Client: The target is an acetyltransferase of the GNAT family from Paracoccaceae, and the starting design is a 70-residue minibinder. How does it sit?

Target sequence: MIIRPATPADLPGIRAIAEAAYRPYVARNGLEPAPLNEDYAACLPRTWVLDEDGPQGFVVLIDQPDHMLLDNVAVGPGAQGKGYGRALMDFAEGHARAAHLPAIRLYTQEIMVENLAIYTRRGYVETHRATEDGLPRVFMEKRL

Starting design: SDMDDLSPEEQRERLREALKGAYEKMQKRLGKKLDPKTDKDFKELIKIAEKSKDGRDFDKRLAKHERALR

Folding the sequences together gives this model.
Amino acid sequence: MIIRPATPADLPGIRAIAEAAYRPYVARNGLEPAPLNEDYAACLPRTWVLDEDGPQGFVVLIDQPDHMLLDNVAVGPGAQGKGYGRALMDFAEGHARAAHLPAIRLYTQEIMVENLAIYTRRGYVETHRATEDGLPRVFMEKRL
Amino acid sequence: SDMDDLSPEEQRERLREALKGAYEKMQKRLGKKLDPKTDKDFKELIKIAEKSKDGRDFDKRLAKHERALR
């Protein structure tokens, strides 16, 4: 298992992972999470792929002046329970530390209740909430 | 400070408070419209936070819920 920069050849896998990971959440509030309509080709320069006999997950990281933005992270349903989500999060935090950024930030939707538990366990703290495009979001930060 | 600097009791309390707070806000906003599966998942996660021995045990119990994160 390696985490490597994404290439254009990864786009079908990335889109398939995003579809499988995010589509089920539509049932919880009738709204499509933003990653279902994302331009993944445009994200490629900022995308890393977890490769285990092909793409199993991905993360999108954006450098900001005073933090790393974890813009997207997803694991395919067949890859769940194998520690890949942890590996991608460890990579994201390590990448931010290597860039000498003092914090890493993200948001998740309120209805993604599993994520609140996962991020809080990893040391993220809620900073605020906002509804954007009808999507109730929880914004969180981890100081590095 | 990050979670690694917290005692097991402090970690569980932080997790429990975050989950209970999120649950209360969701319940207030949706009331009877709250999806039964989402309600069950909240209650299960709160129980996991209350009963886990340490962070490793909590991570193990959470692994089956790991998926998309945004």

Consultant: The binder's three helices gather around the target helix running from Val113 to Arg121. Helix 1 also reaches target Glu110 and Arg129, while helix 2 lies beside target Arg28. The binder's tail, Glu66 to Arg70, extends toward target Tyr22 and the strand carrying Val73. All structures and binding effects described here are computed predictions, not laboratory measurements.

Client: What does Asp59→Glu do in the binder's helix 3?

Consultant: Predicted affinity decreases relative to the starting design. Asp59 rests against target Arg121 and forms a salt bridge with it. Glutamate keeps the charge but carries it one carbon farther out, which may spoil that pairing. The variant cannot be placed reliably on the target, so this explanation is tentative.

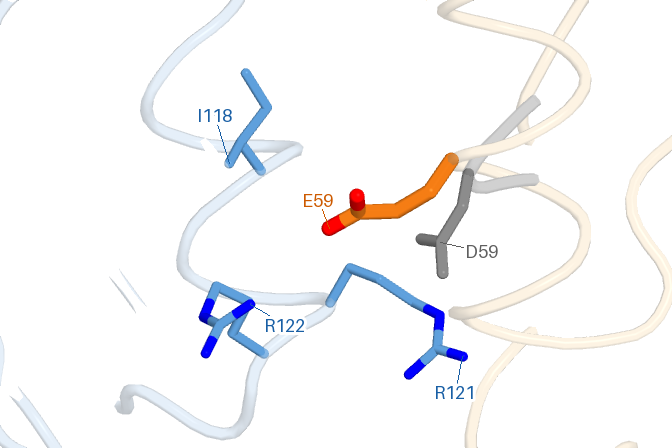
Asp59→Glu laid onto the earlier design's pose, with the old side chain gray, the new one orange, and target Ile118, Arg121 and Arg122 blue. The close-ups each come from a single predicted structure, whose polar contacts are dashed; the text goes by what most predictions agree on, which may be fewer bonds.

Client: And Glu66→Met, where the tail begins?

Consultant: This design is inferior to the start by the score. Glu66 hydrogen-bonds to the backbone of target Gly85, and its own backbone bonds to target Gln80. Methionine is a poor replacement for a carboxylate as a hydrogen-bond acceptor, a plausible cost, although the variant's binding geometry is uncertain.

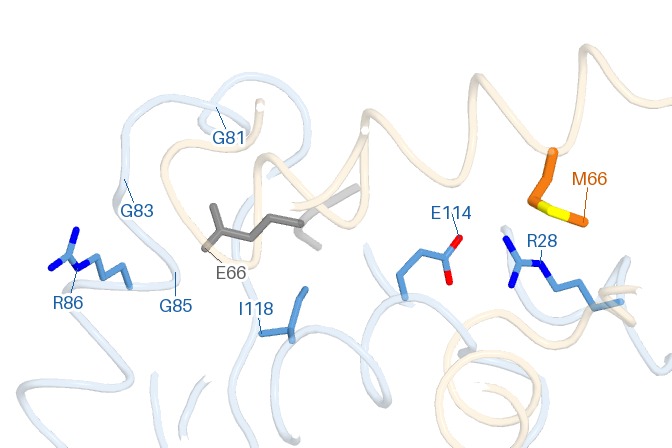
Glu66→Met laid onto the earlier design's pose, with target residues including Gly81, Gly85, Arg86 and Ile118.

Client: What about Asp41→Tyr in helix 2?

Consultant: Predicted binding is stronger, making this the best design so far. Asp41 forms a salt bridge with target Arg28 but also sits near the negative charge of target Glu114. Tyrosine instead lies against target Val113 and Glu114. Relief of repulsion and added packing seem to outweigh losing the bridge, along with binder Glu66's hydrogen bonds to target Gln80 and Gly85. Tyr41 is carried forward.

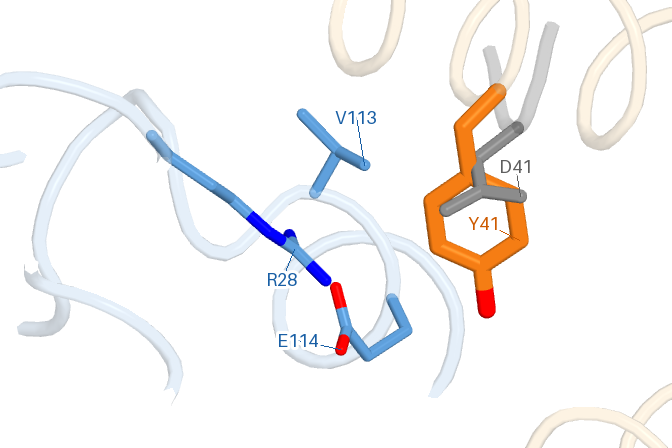
Asp41→Tyr with target Arg28, Val113 and Glu114.

Client: On that background, how does Leu30→Val fare in helix 1?

Consultant: It brings a large predicted loss. Leu30 only grazes target Glu110 and Ile111, and valine makes no lasting contact. Binder Met26 also loses its packing against target Ile111 and Val113, and binder Asp35 leaves target Arg28. Leucine may therefore position its neighbours in a way that the shorter, less helix-friendly valine cannot.

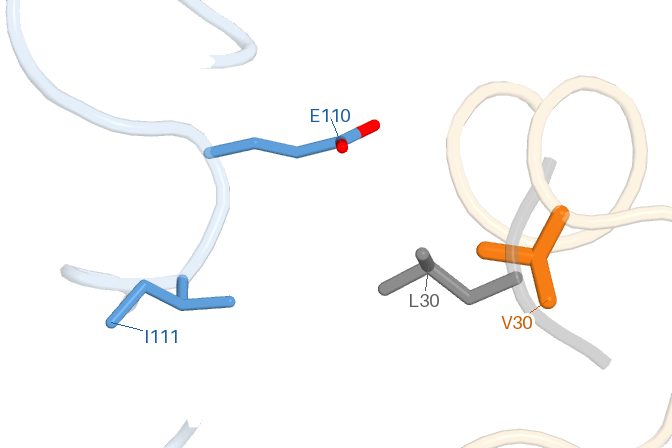
Leu30→Val with target Glu110 and Ile111.

Client: What happens with Phe42→Ile in helix 2?

Consultant: Predicted affinity is essentially unchanged, and Phe42 stays. The ring touches target Val113 and Leu116, whereas isoleucine reaches only Val113. Binder Ala63 gains contact with target Gly81, while other contacts lapse, including that of binder Tyr41 with target Val113. A smaller hydrophobic side chain appears adequate here.

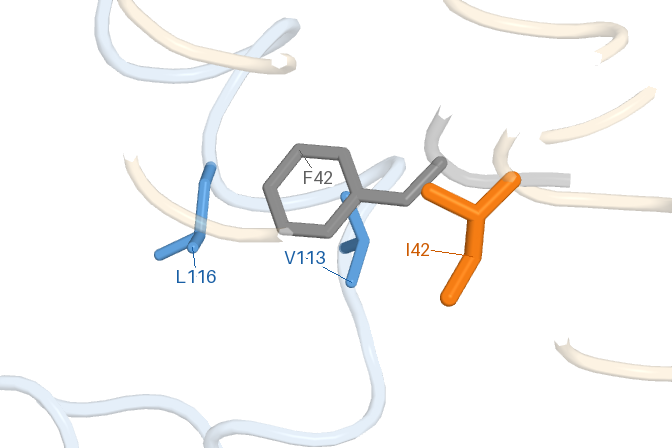
Phe42→Ile with target Val113 and Leu116.

Client: And Asp35→Asn, in the loop between helices 1 and 2?

Consultant: The substitution is predicted to diminish binding. Asp35 lies against target Arg28, while asparagine instead hydrogen-bonds to the backbone of target Ala27. A negative charge near the arginine may be worth more than the new bond.

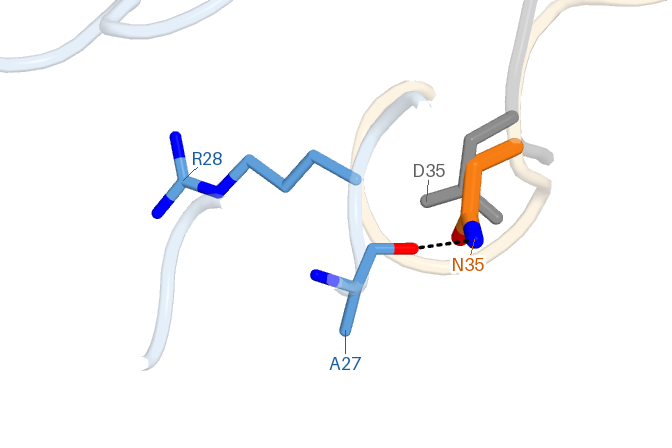
Asp35→Asn with target Ala27 and Arg28.

Client: How about Thr38→Tyr in helix 2?

Consultant: Predicted binding is much weaker. Thr38 also rests against target Arg28, and a bulky aromatic ring may not fit where the compact threonine does. That is only an inference, since no dependable arrangement of the complex emerges.

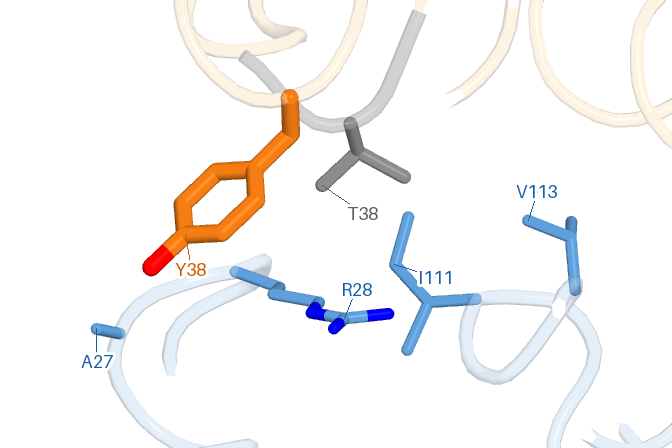
Thr38→Tyr with target Ala27, Arg28, Ile111 and Val113.

Client: What does Ala22→Gly do in helix 1?

Consultant: It gives a predicted loss. Both residues merely brush target Leu116 and Arg129, so their direct contacts explain little. Elsewhere, binder Phe42, Phe58 and Leu62 each lose a packing contact, and binder Arg56 comes near the like charge of target Arg121. Glycine's flexibility could loosen the helix and disturb the bundle.

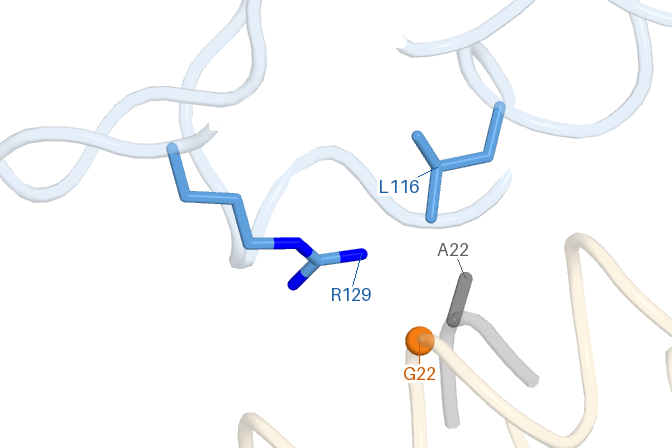
Ala22→Gly with target Leu116 and Arg129.

Client: And Lys25→Asn, a turn farther along?

Consultant: Predicted affinity decreases sharply. Lys25 forms a salt bridge with target Glu126 and lies along target Arg129, despite their shared positive charge. Asparagine would remove that repulsion, but it cannot form the bridge and is probably too short for the packing. Where this variant sits is unclear.

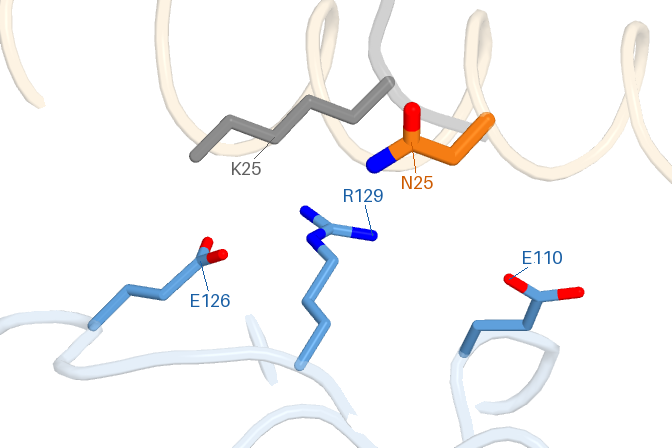
Lys25→Asn with target Glu110, Glu126 and Arg129.

Client: What comes of Leu62→Met in helix 3?

Consultant: Predicted affinity increases, and Asp41→Tyr/Leu62→Met becomes the best design so far. Leucine contacts target Ala117 and Ile118, while methionine contacts target Glu114 and Ile118. Binder Arg67 gains a hydrogen bond to target Tyr25 and a salt bridge with target Glu114, and binder Ala63 meets target Gly81, though binder Asp35 and Phe42 each give up a contact. The flexible, unbranched side chain may help the helix end and tail settle.

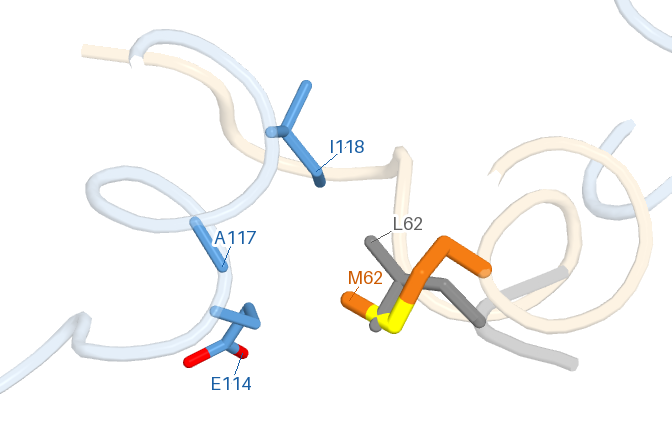
Leu62→Met with target Glu114, Ala117 and Ile118.

Client: With both in place, what about Arg56→Leu in helix 3?

Consultant: The design is about level by the score, so Arg56 remains. Either side chain makes only glancing contact with target Arg121, suggesting a peripheral position. A salt bridge appears between binder Arg70 and target Glu38, without an evident net benefit.

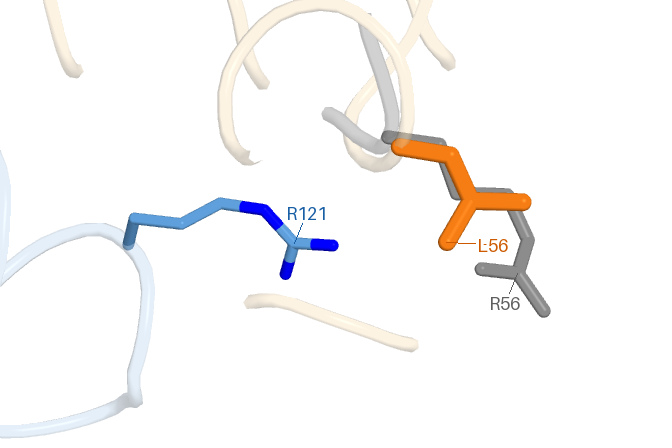
Arg56→Leu with target Arg121.

Client: Back in the tail, how does Glu66→Gly fare?

Consultant: There is a large predicted loss. In the best design so far, Glu66 lies against target Gly85 and Ile118 and hydrogen-bonds to the backbone of target Arg86. Glycine keeps only faint contacts, and binder Arg67 loses its bond to target Tyr25. Taken with the methionine result, this suggests that the site needs both reach and a polar tip that can engage the target's backbone.

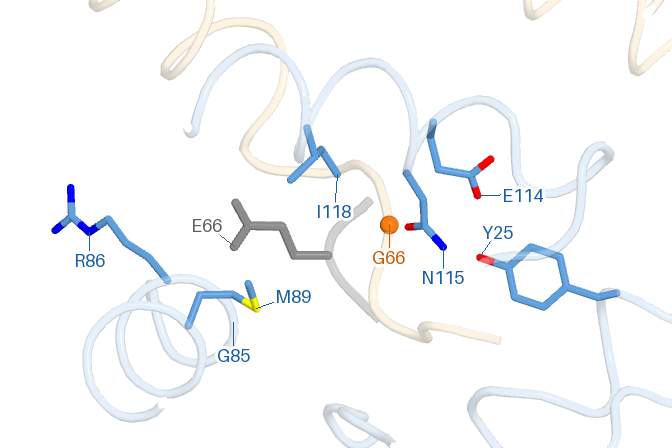
Glu66→Gly with target residues including Tyr25, Gly85, Arg86 and Ile118.

Client: And Met26→His in helix 1?

Consultant: Predicted binding is weaker. Methionine nestles against target Glu110 and Ile111. Histidine keeps the Glu110 contact and adds a hydrogen bond to that residue's backbone, but no longer packs against Ile111. A pliable nonpolar chain seems to suit this patch better than a rigid polar ring.

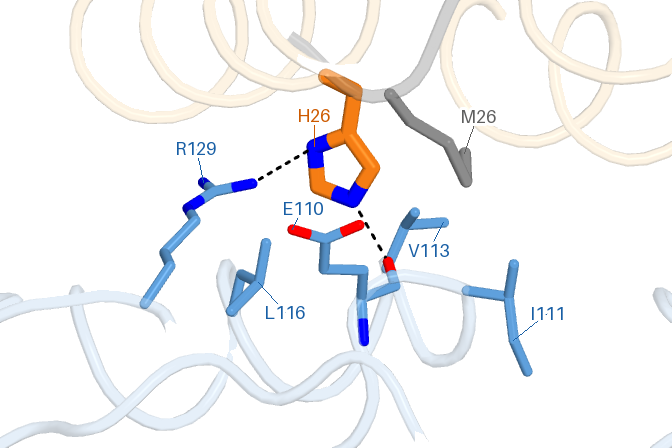
Met26→His with target Glu110, Ile111, Val113, Leu116 and Arg129.

Client: What does Arg29→Phe do in the same helix?

Consultant: That design is far inferior by the score. Arg29 forms a salt bridge with target Glu110 and packs against both it and target Pro136. Phenylalanine only skims target Asn29 and Pro136, and binder Lys25 and Met26 lose interactions with target Glu126 and Glu110, respectively. The ring offers Glu110 no polar partner and apparently fails to compensate through packing.

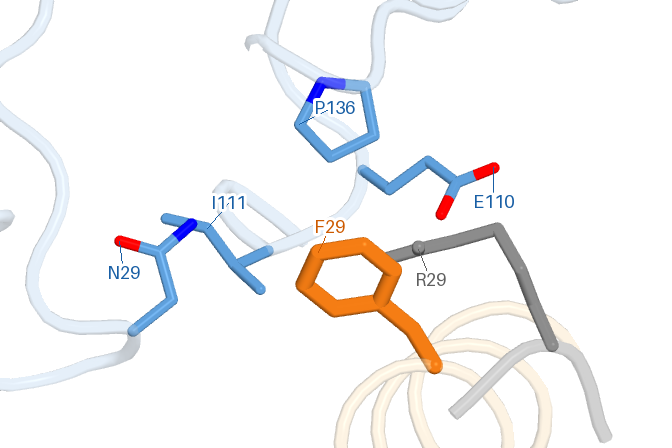
Arg29→Phe in the binder, with target Asn29, Glu110, Ile111 and Pro136.

Client: How about Gly55→Gln in helix 3?

Consultant: It is predicted to diminish binding greatly. The backbone of Gly55 hydrogen-bonds to target Arg121, and having no side chain may be what permits that approach. Glutamine could obstruct it, but the variant's placement is too uncertain to confirm a clash.

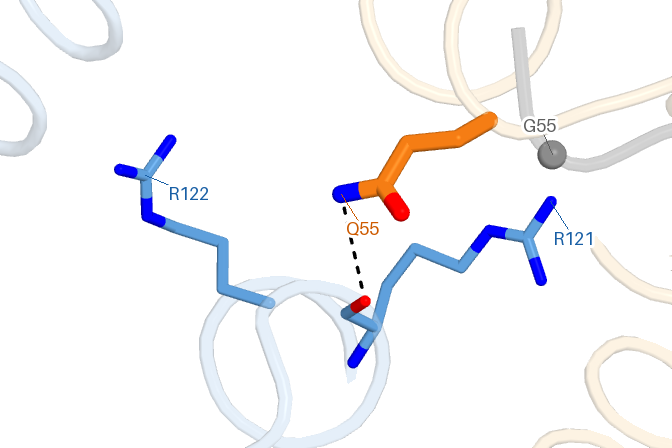
Gly55→Gln with target Arg121 and Arg122.

Client: What does Arg29→Thr do in helix 1?

Consultant: It brings a large predicted gain, making Arg29→Thr/Asp41→Tyr/Leu62→Met the best design so far. Threonine keeps the packing against target Glu110 and Pro136 and replaces the salt bridge with a hydrogen bond to Glu110. Binder Ala22 now meets target Leu116, and binder Phe42 meets target Arg28, although binder Lys25 loses its bridge and binder Leu45 leaves target Val113.

Unlike phenylalanine, threonine offers a polar partner, and being shorter than arginine, it may let the helix sit closer. Binder Arg70 also pairs with target Glu38, but that happens in several unimproved designs too, so it is unlikely to explain the gain alone.

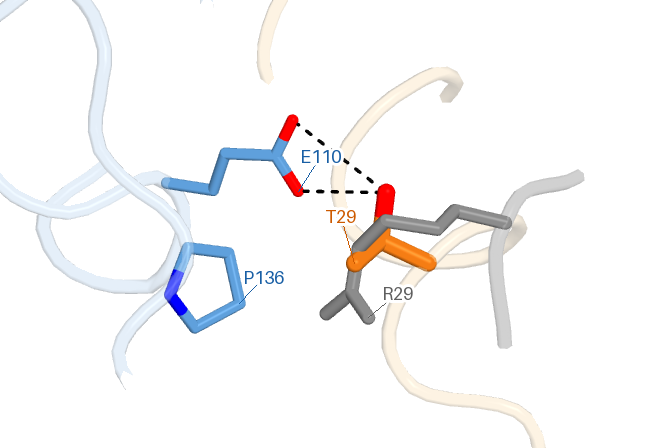
Arg29→Thr with target Glu110 and Pro136.

Client: From there, what about Lys32→His, in the loop after helix 1?

Consultant: Predicted affinity decreases steeply. Lys32 scarcely reaches target Asn29, and histidine has no persistent contact, so direct interactions do not explain the size of the effect. Binder Thr29 loses target Pro136 and binder Phe42 loses target Arg28, while the salt bridge of binder Lys25 returns. The loop may influence how both helices are seated.

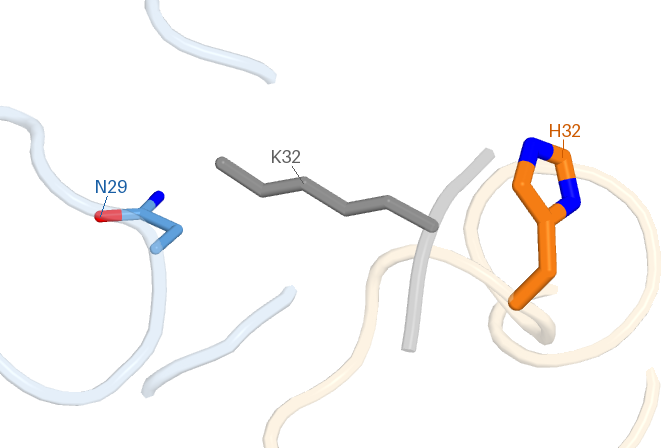
Lys32→His with target Asn29.

Client: And Ala68→Lys in the tail?

Consultant: Predicted binding is far weaker. Ala68 tucks against target Tyr22 and Tyr25, with its backbone hydrogen-bonded to target Asn115. A long, charged side chain probably does not fit a space suited to a methyl group, though the prediction gives no trustworthy picture of the new contacts.

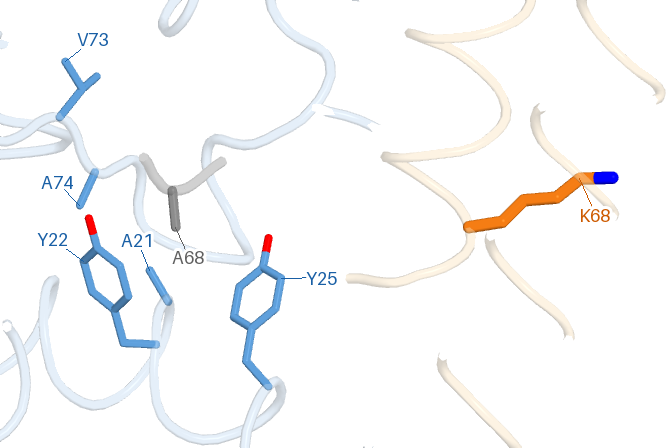
Ala68→Lys laid onto the earlier design's pose, with target Ala21, Tyr22, Tyr25, Val73 and Ala74.

Client: What happens with Ala63→Tyr in helix 3?

Consultant: The result is a large predicted loss. Ala63 sits against target Gly81, where the surface is essentially backbone and may leave little room for a ring. Crowding remains a conjecture, because the variant finds no well-defined position on the target.

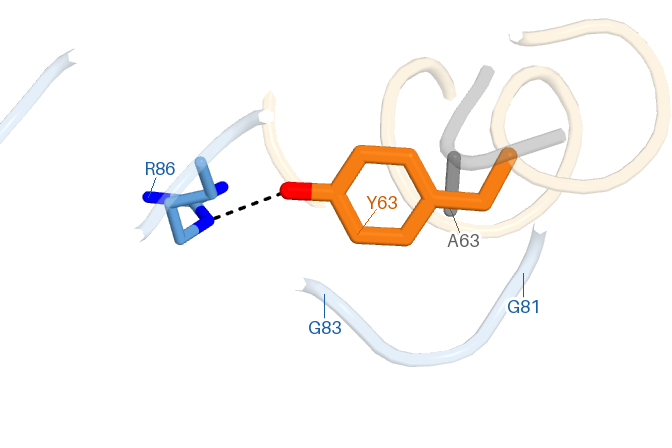
Ala63→Tyr with target Gly81, Gly83 and Arg86.

Client: Which design is best overall?

Consultant: The one carrying Arg29→Thr/Asp41→Tyr/Leu62→Met. Its predicted binding is much stronger than that of the start, and its interface is modelled with confidence.

Final design: SDMDDLSPEEQRERLREALKGAYEKMQKTLGKKLDPKTDKYFKELIKIAEKSKDGRDFDKRMAKHERALR

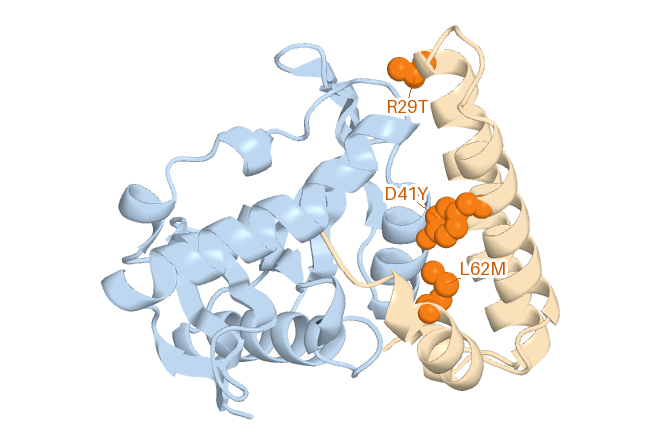
The whole final complex, with the target pale blue, the binder pale orange and the side chains that differ from the start as orange spheres.

Client: So what does this target want from a binder?

Consultant: The predictions favor nonpolar packing along the target helix from Val113 to Arg121, supplied by binder Leu19, Met26, Phe42, Leu45, Phe58 and Met62, with isoleucine tolerated at 42. Target Arg121 is met by binder Asp4, Asp59 and the backbone of Gly55. Beside target Glu110, a small hydrogen-bonding threonine is favored at binder position 29. Tyrosine is preferred to aspartate at binder position 41, although its direct contacts do not persist in the final model.

In the binder's tail, the predictions favor glutamate at 66 and alanine at 68. Binder Leu69 pairs its backbone with target Val73, and binder Arg70 forms salt bridges with target Glu38 and Asp71, though no substitution tests either position.

They disfavor bulk at binder positions 38, 55, 63 and 68, phenylalanine at 29, histidine at 26, glycine at 22, and asparagine in place of Lys25 or Asp35. Even lengthening binder Asp59, or replacing the binder's lightly contacting Leu30 or Lys32, carries a predicted cost, so neither chemical similarity nor sparse contact makes a substitution safe.